# Nanobody mutations at the surface of a DUF669 domain-containing protein

A tyrosine on a strand of the target, a DUF669 domain-containing protein from Eubacteriales, touched three side chains of the starting nanobody. The site also included a helix bearing a glutamate and a phenylalanine, an acidic loop and a strand histidine.

Target sequence: MDNMKEMRNKVQDGKYDLTLEVAESAYFNTYDDVDTKSGEDLVRNYLRSNSDDACFNDIKINYNKNRHTVRVTAELNYSGNEHKDYSNRGRLM

Starting nanobody: QVQLVESGGGLVQAGGTLKLSCAASGSISSFAFIAWYRQAPGKQRELVASINKDGITYYADSVKGRFTISKDNAENTLYLRMNSLKPEDTAVYYCKAYSSSGGRFSSYWGQGTQVTVSS

Here is the predicted structure of the unmutated complex.
């Protein structure tokens, strides 16, 4: 990934802070604006391309015009909530 | 707020040359990122060439060596010189600026100019 740099910092078991840094030309080849919707799409595509099944939230995105980069941060969660036993049809109310 | 107006498109034979212009209503020296995009019928819009506030240029692989982006800060105009044109270069060409206003970056688009390259 010549145009993207990634870092992950462990926050606690099953939780990581993800940072993606993308060159401005690569980012703007795909996205029109620097906004949360585009940042979410970027993180989602990153995870898919790495076969990573984390859930993510807390997207922040920033364009650093002096470094010529777009930076996206997200919290990654590796909880098995989606894989919990679905035979329990009622999280009873 | 920022207006961008493209010109210089037209019909040209393969191997020919065109020079596109994008006149900006504001100072282009303040733009963080300014670029030419193109969209061919039935295709997604793609970045063709860009120049950032520090003058660093980017070119799509399909146009490297044939196209040259430049800007004239005094005239507030962005240019695209297109040499050795091919039928595959046929598209509407758009100028885009990404610039801050009131502490928030926004994209501004021109209306486009048609380039048609005949074989």
């Amino acid at each position: 990934m010549d145009n993207m740099k990634e870092m992950r910092n462990k926050v606690q078991d099953g939780k990581y802070d993800l940072t993606l840094e993308v060159a401005e030309s690569a980012y703007f080849n795909t996205y029109d604006d620097v906004d949360t919707k585009s940042g979410e799409d970027l993180v989602r595509n990153y995870l898919r391309s790495n076969s990573d099944d984390a859930c993510f939230n807390d997207i922040k995105i920033n364009y650093n015009k002096n470094r010529h980069t777009v930076r996206v941060t997200a919290e990654l969660n590796y909880s098995g909530n989606e894989h919990k036993d679905y035979s329990n049809r009622g999280r009873l109310m | 707020q920022v207006q961008l107006v493209e010109s210089g498109g037209g019909l040209v034979q393969a191997g020919g040359t065109l020079k596109l212009s994008c006149a900006a209503s504001g100072s282009i020296s303040s733009f963080a990122f300014i670029a030419w995009y193109r969209q061919a019928p039935g295709k997604q819009r793609e970045l063709v060439a860009s120049i950032n506030k520090d003058g660093i240029t980017y070119y799509a692989d399909s146009v490297k060596g044939r196209f040259t982006i430049s800007k004239d800060n005094a005239e507030n105009t962005l240019y695209l010189r297109m040499n050795s044109l091919k039928p595959e270069d046929t598209a509407v060409y758009y100028c885009k600026a990404y610039s801050s206003s009131g502490g928030r970056f926004s994209s501004y688009w021109g209306q486009g100019t048609q380039v048609t390259v005949s074989s």

All structures and outcomes were computed, and none was confirmed by experiment. Numbering is sequential along each chain and follows no antibody scheme. Mutations were always in the binder, and each design was made from and compared with the best so far, called the parent.

1. Lys53→Ser with Tyr98→Phe was predicted to be highly beneficial for binding. In CDR2, serine gave up the lysine's contacts with target Lys65 and Asn66 and only grazed His68. In CDR3, phenylalanine stayed against target Phe28, Val34 and Tyr63, but lost the Asp33 contact and a hydrogen bond to the Val34 backbone. Binder Ser100 and Phe105 newly reached target Tyr63 and Asn62, respectively, while binder Ala32 left target Lys65. A ring without a hydroxyl may suit this largely nonpolar patch, although neither mutation was isolated. Both were carried forward.

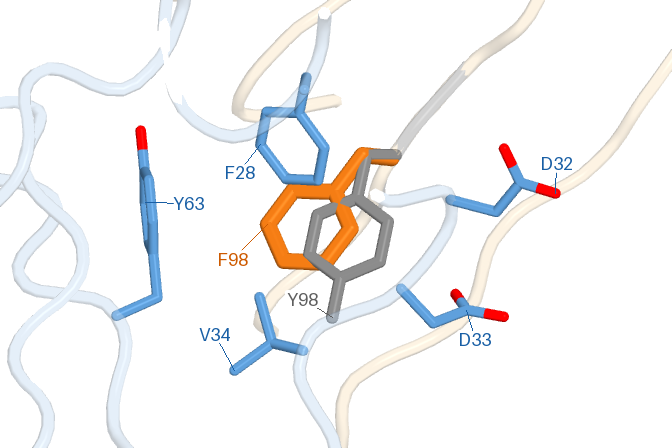
Tyr98→Phe is shown with the old side chain in gray, the new in orange, and target Phe28, Asp33, Val34 and Tyr63 in blue. These views use one predicted model apiece and draw its polar contacts as dashes; the text goes by what most predictions agree on, which may be fewer bonds.

2. Following Phe33→Val and Asn52→Leu, the nanobody was expected to bind much less tightly, and it could not be placed reliably. In the parent, Phe33 of CDR1 lay against target Glu24 and Phe28, while Asn52 of CDR2 hydrogen-bonded to target Glu24 and His68. Valine offers less surface and leucine cannot form those bonds, so either could have been responsible.

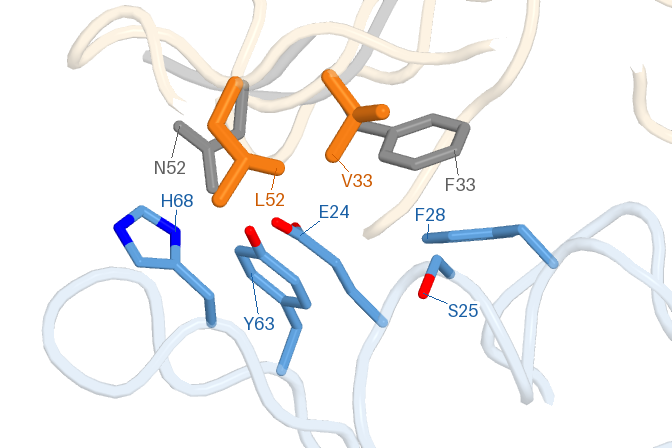
Phe33→Val and Asn52→Leu are overlaid on the parent's pose near target Glu24, Phe28 and His68.

3. Ser100→Arg with Phe105→Leu made predicted binding much weaker, leaving no dependable pose. Both original CDR3 residues had touched target Tyr63, and the phenylalanine also met target Val34 and Asn62. Losing the flat ring or adding a long cation may have disrupted this packing.

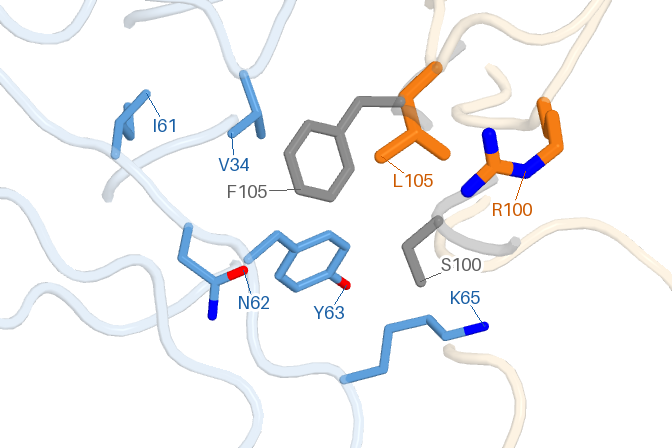
Ser100→Arg and Phe105→Leu appear with target Val34, Asn62, Tyr63 and Lys65.

4. After Phe33→Asn and Asp54→Gln, modelled binding deteriorated sharply and the binder's placement became uncertain. A small polar amide probably substituted poorly for the ring against target Phe28. The CDR2 mutation may also have disturbed the aspartate's hydrogen bond to target His68.

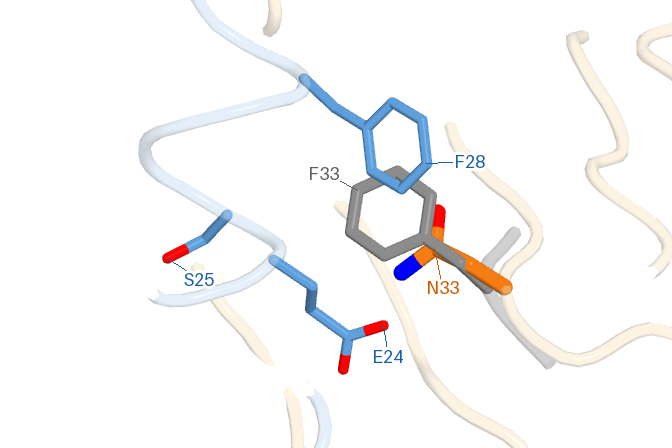
Phe33→Asn is shown beside target Glu24, Ser25 and Phe28.

5. Taken together, Ile34→Leu and Ser107→Thr appeared to favor binding in the prediction. Binder position 34, in CDR1, had no steady contact before or after. In CDR3, threonine kept the hydrogen bond to target Asp33, though not the one to the Asp32 backbone. The contacts did not explain the gain. This design became the parent.

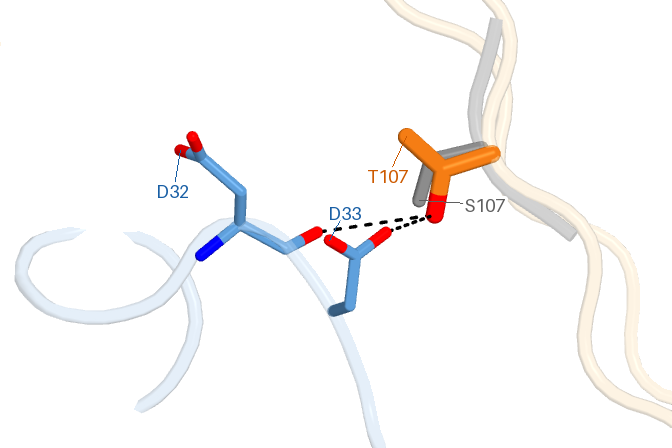
Ser107→Thr is shown with target Asp32 and Asp33.

6. For binding, Ser100→Asp with Arg104→Ile was predicted to be roughly neutral. Aspartate preserved the serine's contact with target Tyr63, and neither residue at binder position 104 engaged the target consistently, which may explain why CDR3 tolerated the shift in charge. The parent was retained.

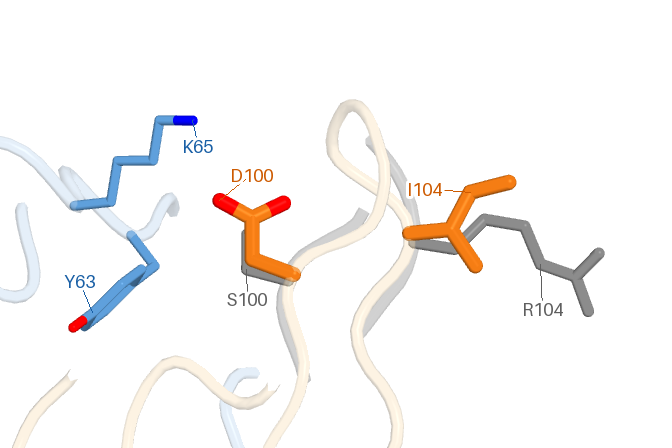
Ser100→Asp and Arg104→Ile appear with target Tyr63 and Lys65.

7. Following Ser50→Asn and Phe105→Thr, much looser binding was expected. Position 50 in CDR2 only brushed the target helix with either side chain. Threonine barely reached target Val34, whereas the ring had spanned Val34, Asn62 and Tyr63, making that lost packing the likelier cause.

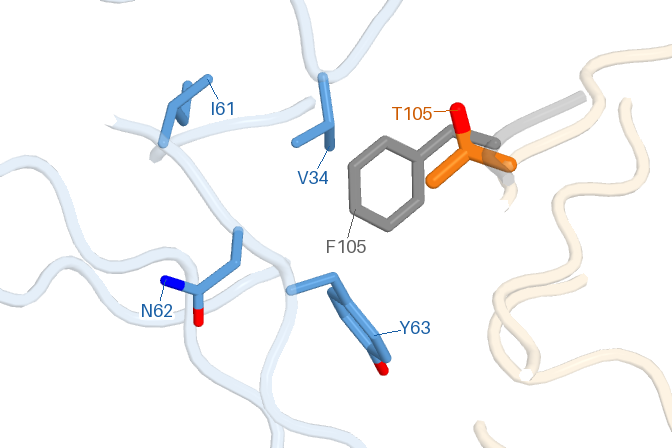
Phe105→Thr is drawn with target Val34, Asn62 and Tyr63.

8. Phe98→Leu with Ser100→Ile greatly weakened computed binding, and no reliable complex emerged. Although hydrophobic, leucine may have been unable to bridge target Phe28, Val34 and Tyr63 as the ring had. A branched isoleucine beside target Tyr63 could also have contributed.

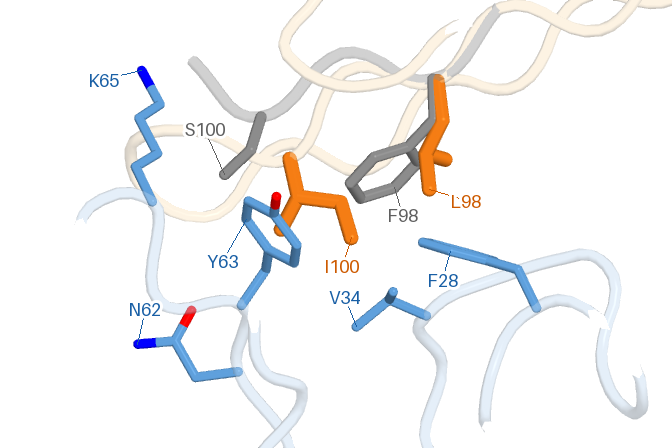
Phe98→Leu and Ser100→Ile are overlaid on the parent's pose near target Phe28, Val34 and Tyr63.

9. After Asp54→Tyr and Ser100→Arg, predicted binding deteriorated markedly, with no trustworthy pose. Bulky side chains replaced short ones that had met target His68 and Tyr63, respectively, so crowding was plausible. Arg100 had also featured in design 3, but it was never tested alone.

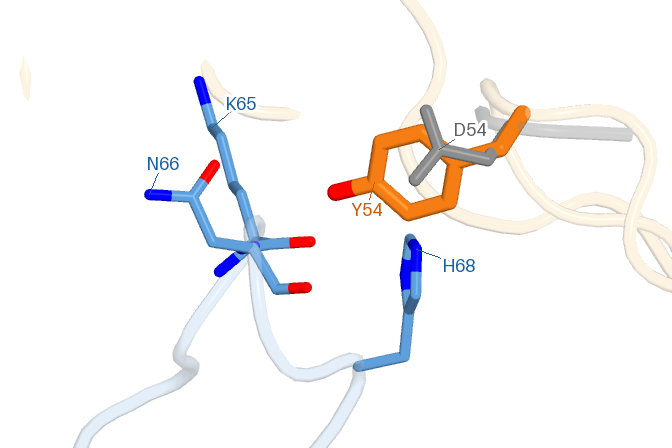
Asp54→Tyr is overlaid on the parent's pose near target Lys65, Asn66 and His68.

10. As a pair, Phe33→Met and Phe98→Asp appeared to disfavor modelled binding strongly, and the pose was unresolved. Both binder rings that had rested on target Phe28 were removed. Aspartate would also have brought a charge into a nonpolar patch beside the acidic loop, probably an unfavorable setting.

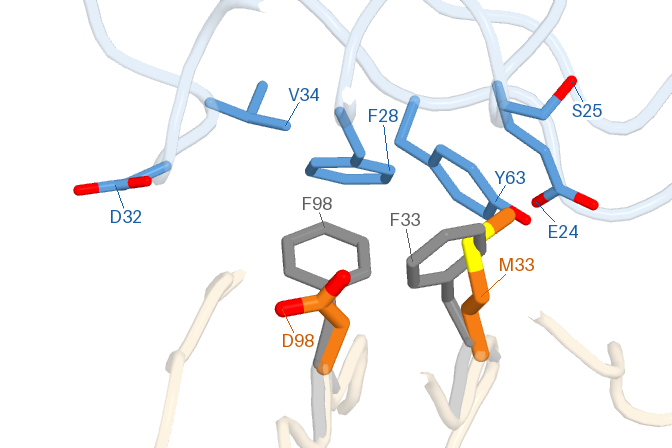
Phe33→Met and Phe98→Asp are overlaid on the parent's pose near target Glu24, Phe28, Val34 and Tyr63.

11. Tyr58→Lys with Phe98→Tyr was predicted to be highly detrimental, and the binder had no well-defined placement. Tyr58 of CDR2 had leaned on target Ser25. Tyr98 had been compatible with the starting pose, so its restored hydroxyl seemed an incomplete explanation, and losing the ring against the helix may have mattered too.

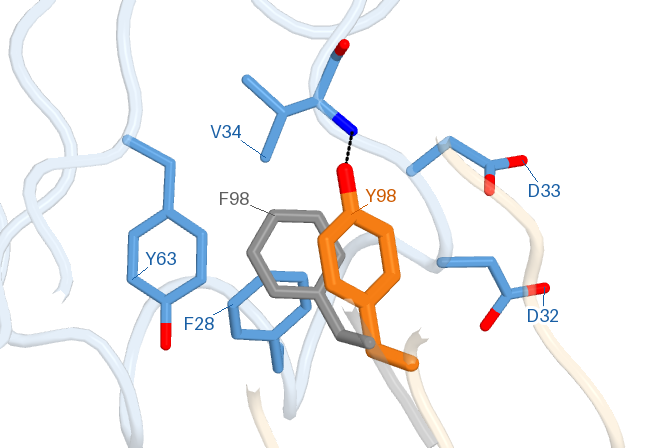
Phe98→Tyr is shown among target Phe28, Asp33, Val34 and Tyr63.

12. Following Ser100→Asn and Thr107→His, the nanobody was expected to bind far less tightly. Neither new residue held a steady contact, so packing on target Tyr63 and the hydrogen bond to Asp33 were lost at these positions. The pose shifted, separating binder Ala32 from target Tyr63. It also broke binder Arg45's salt bridge with target Asp32 and binder Asn52's hydrogen bond to target Glu24. Histidine may have fitted poorly where a small hydroxyl side chain had served.

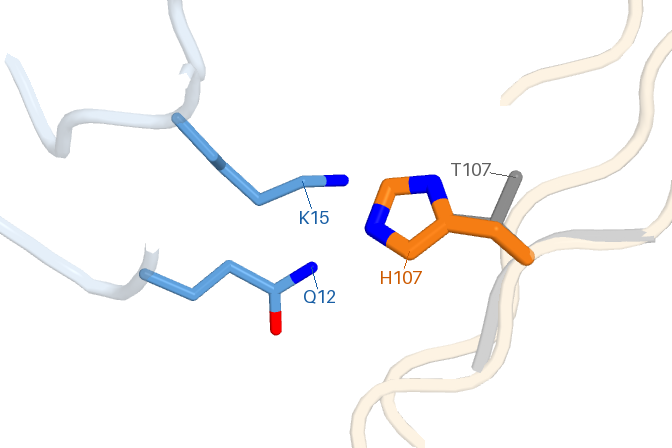
Thr107→His is shown with target Gln12 and Lys15, with the parent laid onto the variant's pose.

13. Phe33→His with Ser53→Ala made predicted binding much weaker. Histidine still met target Glu24 and Phe28, alanine lost a marginal contact with target His68, and framework Leu47 left target Ser25. These small differences did not fully explain the decline, although the more polar ring may have been a poorer partner for target Phe28.

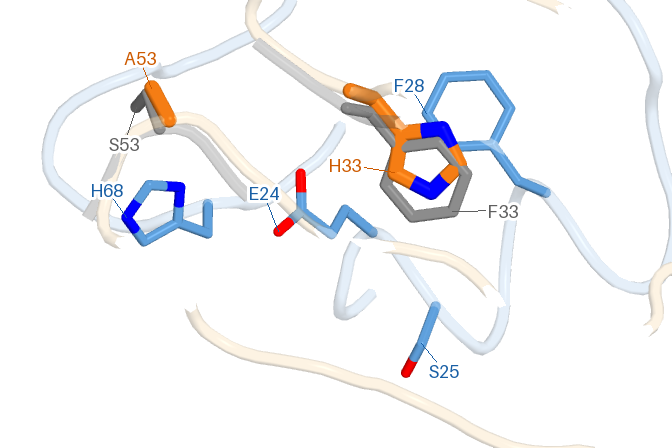
Phe33→His and Ser53→Ala appear with target Glu24, Ser25, Phe28 and His68.

14. After Phe33→Tyr and Asn52→Lys, computed binding deteriorated severely, and no credible pose was obtained. Lysine could in principle pair with target Glu24, but it may have been too long to reproduce the asparagine's bridge to His68. The tyrosine hydroxyl may also have crowded the helix.

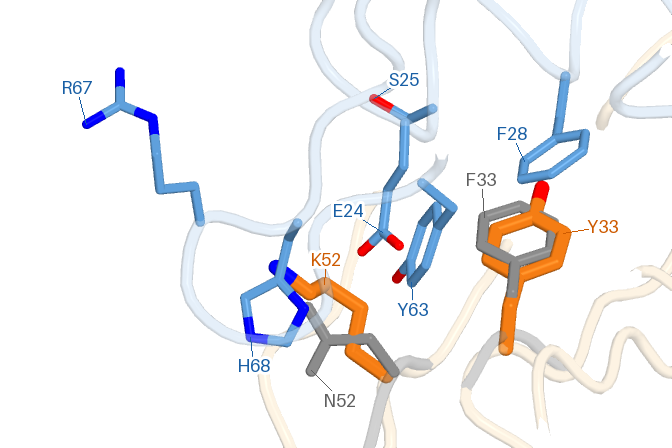
Phe33→Tyr and Asn52→Lys are overlaid on the parent's pose near target Glu24, Phe28 and His68.

15. Together, Phe98→Ser and Ser101→Thr appeared to disfavor predicted binding heavily. Ser98 lost the ring's contacts with target Phe28, Val34 and Tyr63, while binder position 101 had no steady contact either way. Binder Phe105 gained target Phe28 and left Asn62, perhaps moving toward the vacancy, and binder Leu47 left target Ser25. The missing ring was the likelier cause.

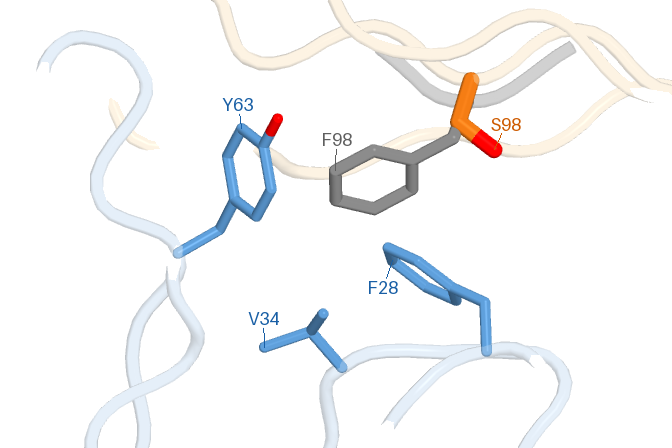
Phe98→Ser is drawn with target Phe28, Val34 and Tyr63.

16. For binding, Phe33→Tyr with Thr107→Tyr was computed to be very detrimental, and the complex could not be modelled with confidence. A large ring may have been unable to replace the threonine's short link to target Asp33. As in design 14, the effect of Tyr33 near target Glu24 and Phe28 could not be separated.

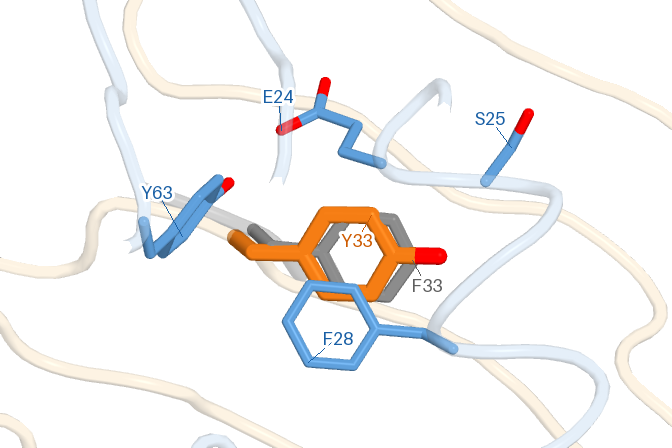
Phe33→Tyr is shown with target Glu24, Ser25, Phe28 and Tyr63.

17. Following Phe33→Leu and Phe105→Tyr, the nanobody was expected to bind about as tightly as the parent. Leucine maintained contact with target Glu24 and Phe28, though binder Leu47 left target Ser25. Tyrosine kept the ring's packing and added a hydrogen bond to the backbone of target Tyr63. A gain at one position may have offset a loss at the other. The parent was retained.

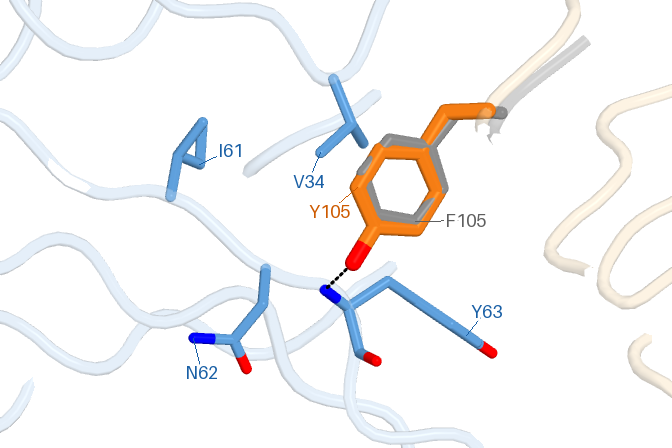
Phe105→Tyr is shown beside target Val34, Asn62 and Tyr63.

18. Asp54→Glu with Phe105→Val made modelled binding far weaker. Glutamate preserved both the hydrogen bond and the packing with target His68. Valine only skimmed target Val34 and no longer reached Asn62 or Tyr63, which again pointed to the loss of the ring.

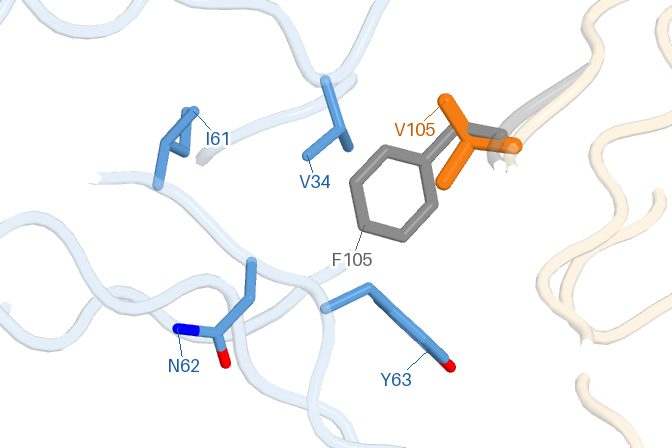
Phe105→Val is drawn with target Val34, Asn62 and Tyr63.

19. After Gly55→Asp and Phe105→Tyr, predicted binding improved. Position 55 in CDR2 made no steady contact with either residue. Tyrosine again covered target Val34, Asn62 and Tyr63 and hydrogen-bonded to the Tyr63 backbone. That bond was a plausible source of the gain, although an indirect contribution from Asp55 remained possible. Both mutations were kept.

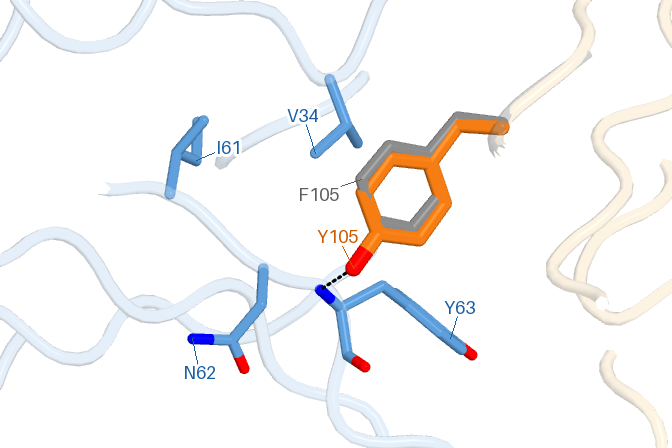
Phe105→Tyr appears with target Val34, Ile61, Asn62 and Tyr63.

Design 19 was the best overall, with a confidently modelled interface and far better predicted binding than the starting nanobody. It carried Ile34→Leu, Lys53→Ser, Gly55→Asp, Tyr98→Phe, Phe105→Tyr and Ser107→Thr.

Final sequence: QVQLVESGGGLVQAGGTLKLSCAASGSISSFAFLAWYRQAPGKQRELVASINSDDITYYADSVKGRFTISKDNAENTLYLRMNSLKPEDTAVYYCKAFSSSGGRYSTYWGQGTQVTVSS

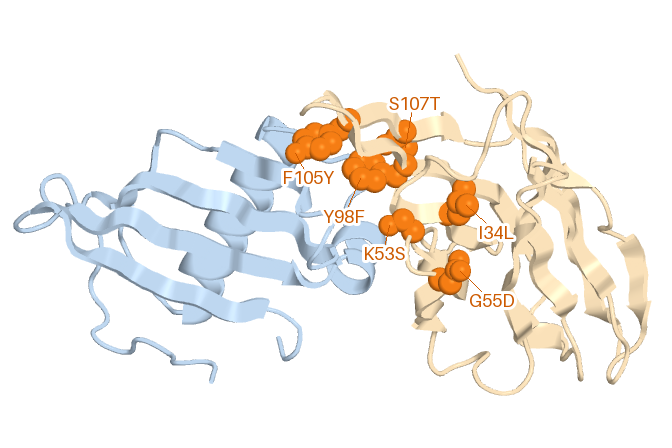
The final complex is shown with the target in pale blue, the binder in pale orange and the side chains that differ from the start as orange spheres.

Because mutations came in pairs, preferences at single positions remained inferences. The predictions favored two aromatic rings in CDR3: Phe98 against target Phe28, Val34 and Tyr63, and Tyr105 across target Val34, Asn62 and Tyr63, with its added backbone hydrogen bond. At binder position 33, facing target Glu24 and Phe28, they favored phenylalanine. Leucine was tolerated alongside Tyr105, whereas designs with valine, methionine, asparagine, histidine or tyrosine there fared much worse.

Around this core, the predictions favored short polar side chains: Asn52 linking target Glu24 and His68, Asp54 bonded to target His68, and Thr107, which in the final model bonded to both target Asp33 and the Asp32 backbone. Binder Tyr37, Leu47 and Tyr58 lined the target helix, binder Lys96 and Trp109 met target Asp32, and serine or aspartate at binder position 100 fitted against target Tyr63. The predictions argued against nonaromatic residues at binder positions 98 and 105, and against bulky replacements at 52, 54, 100 and 107.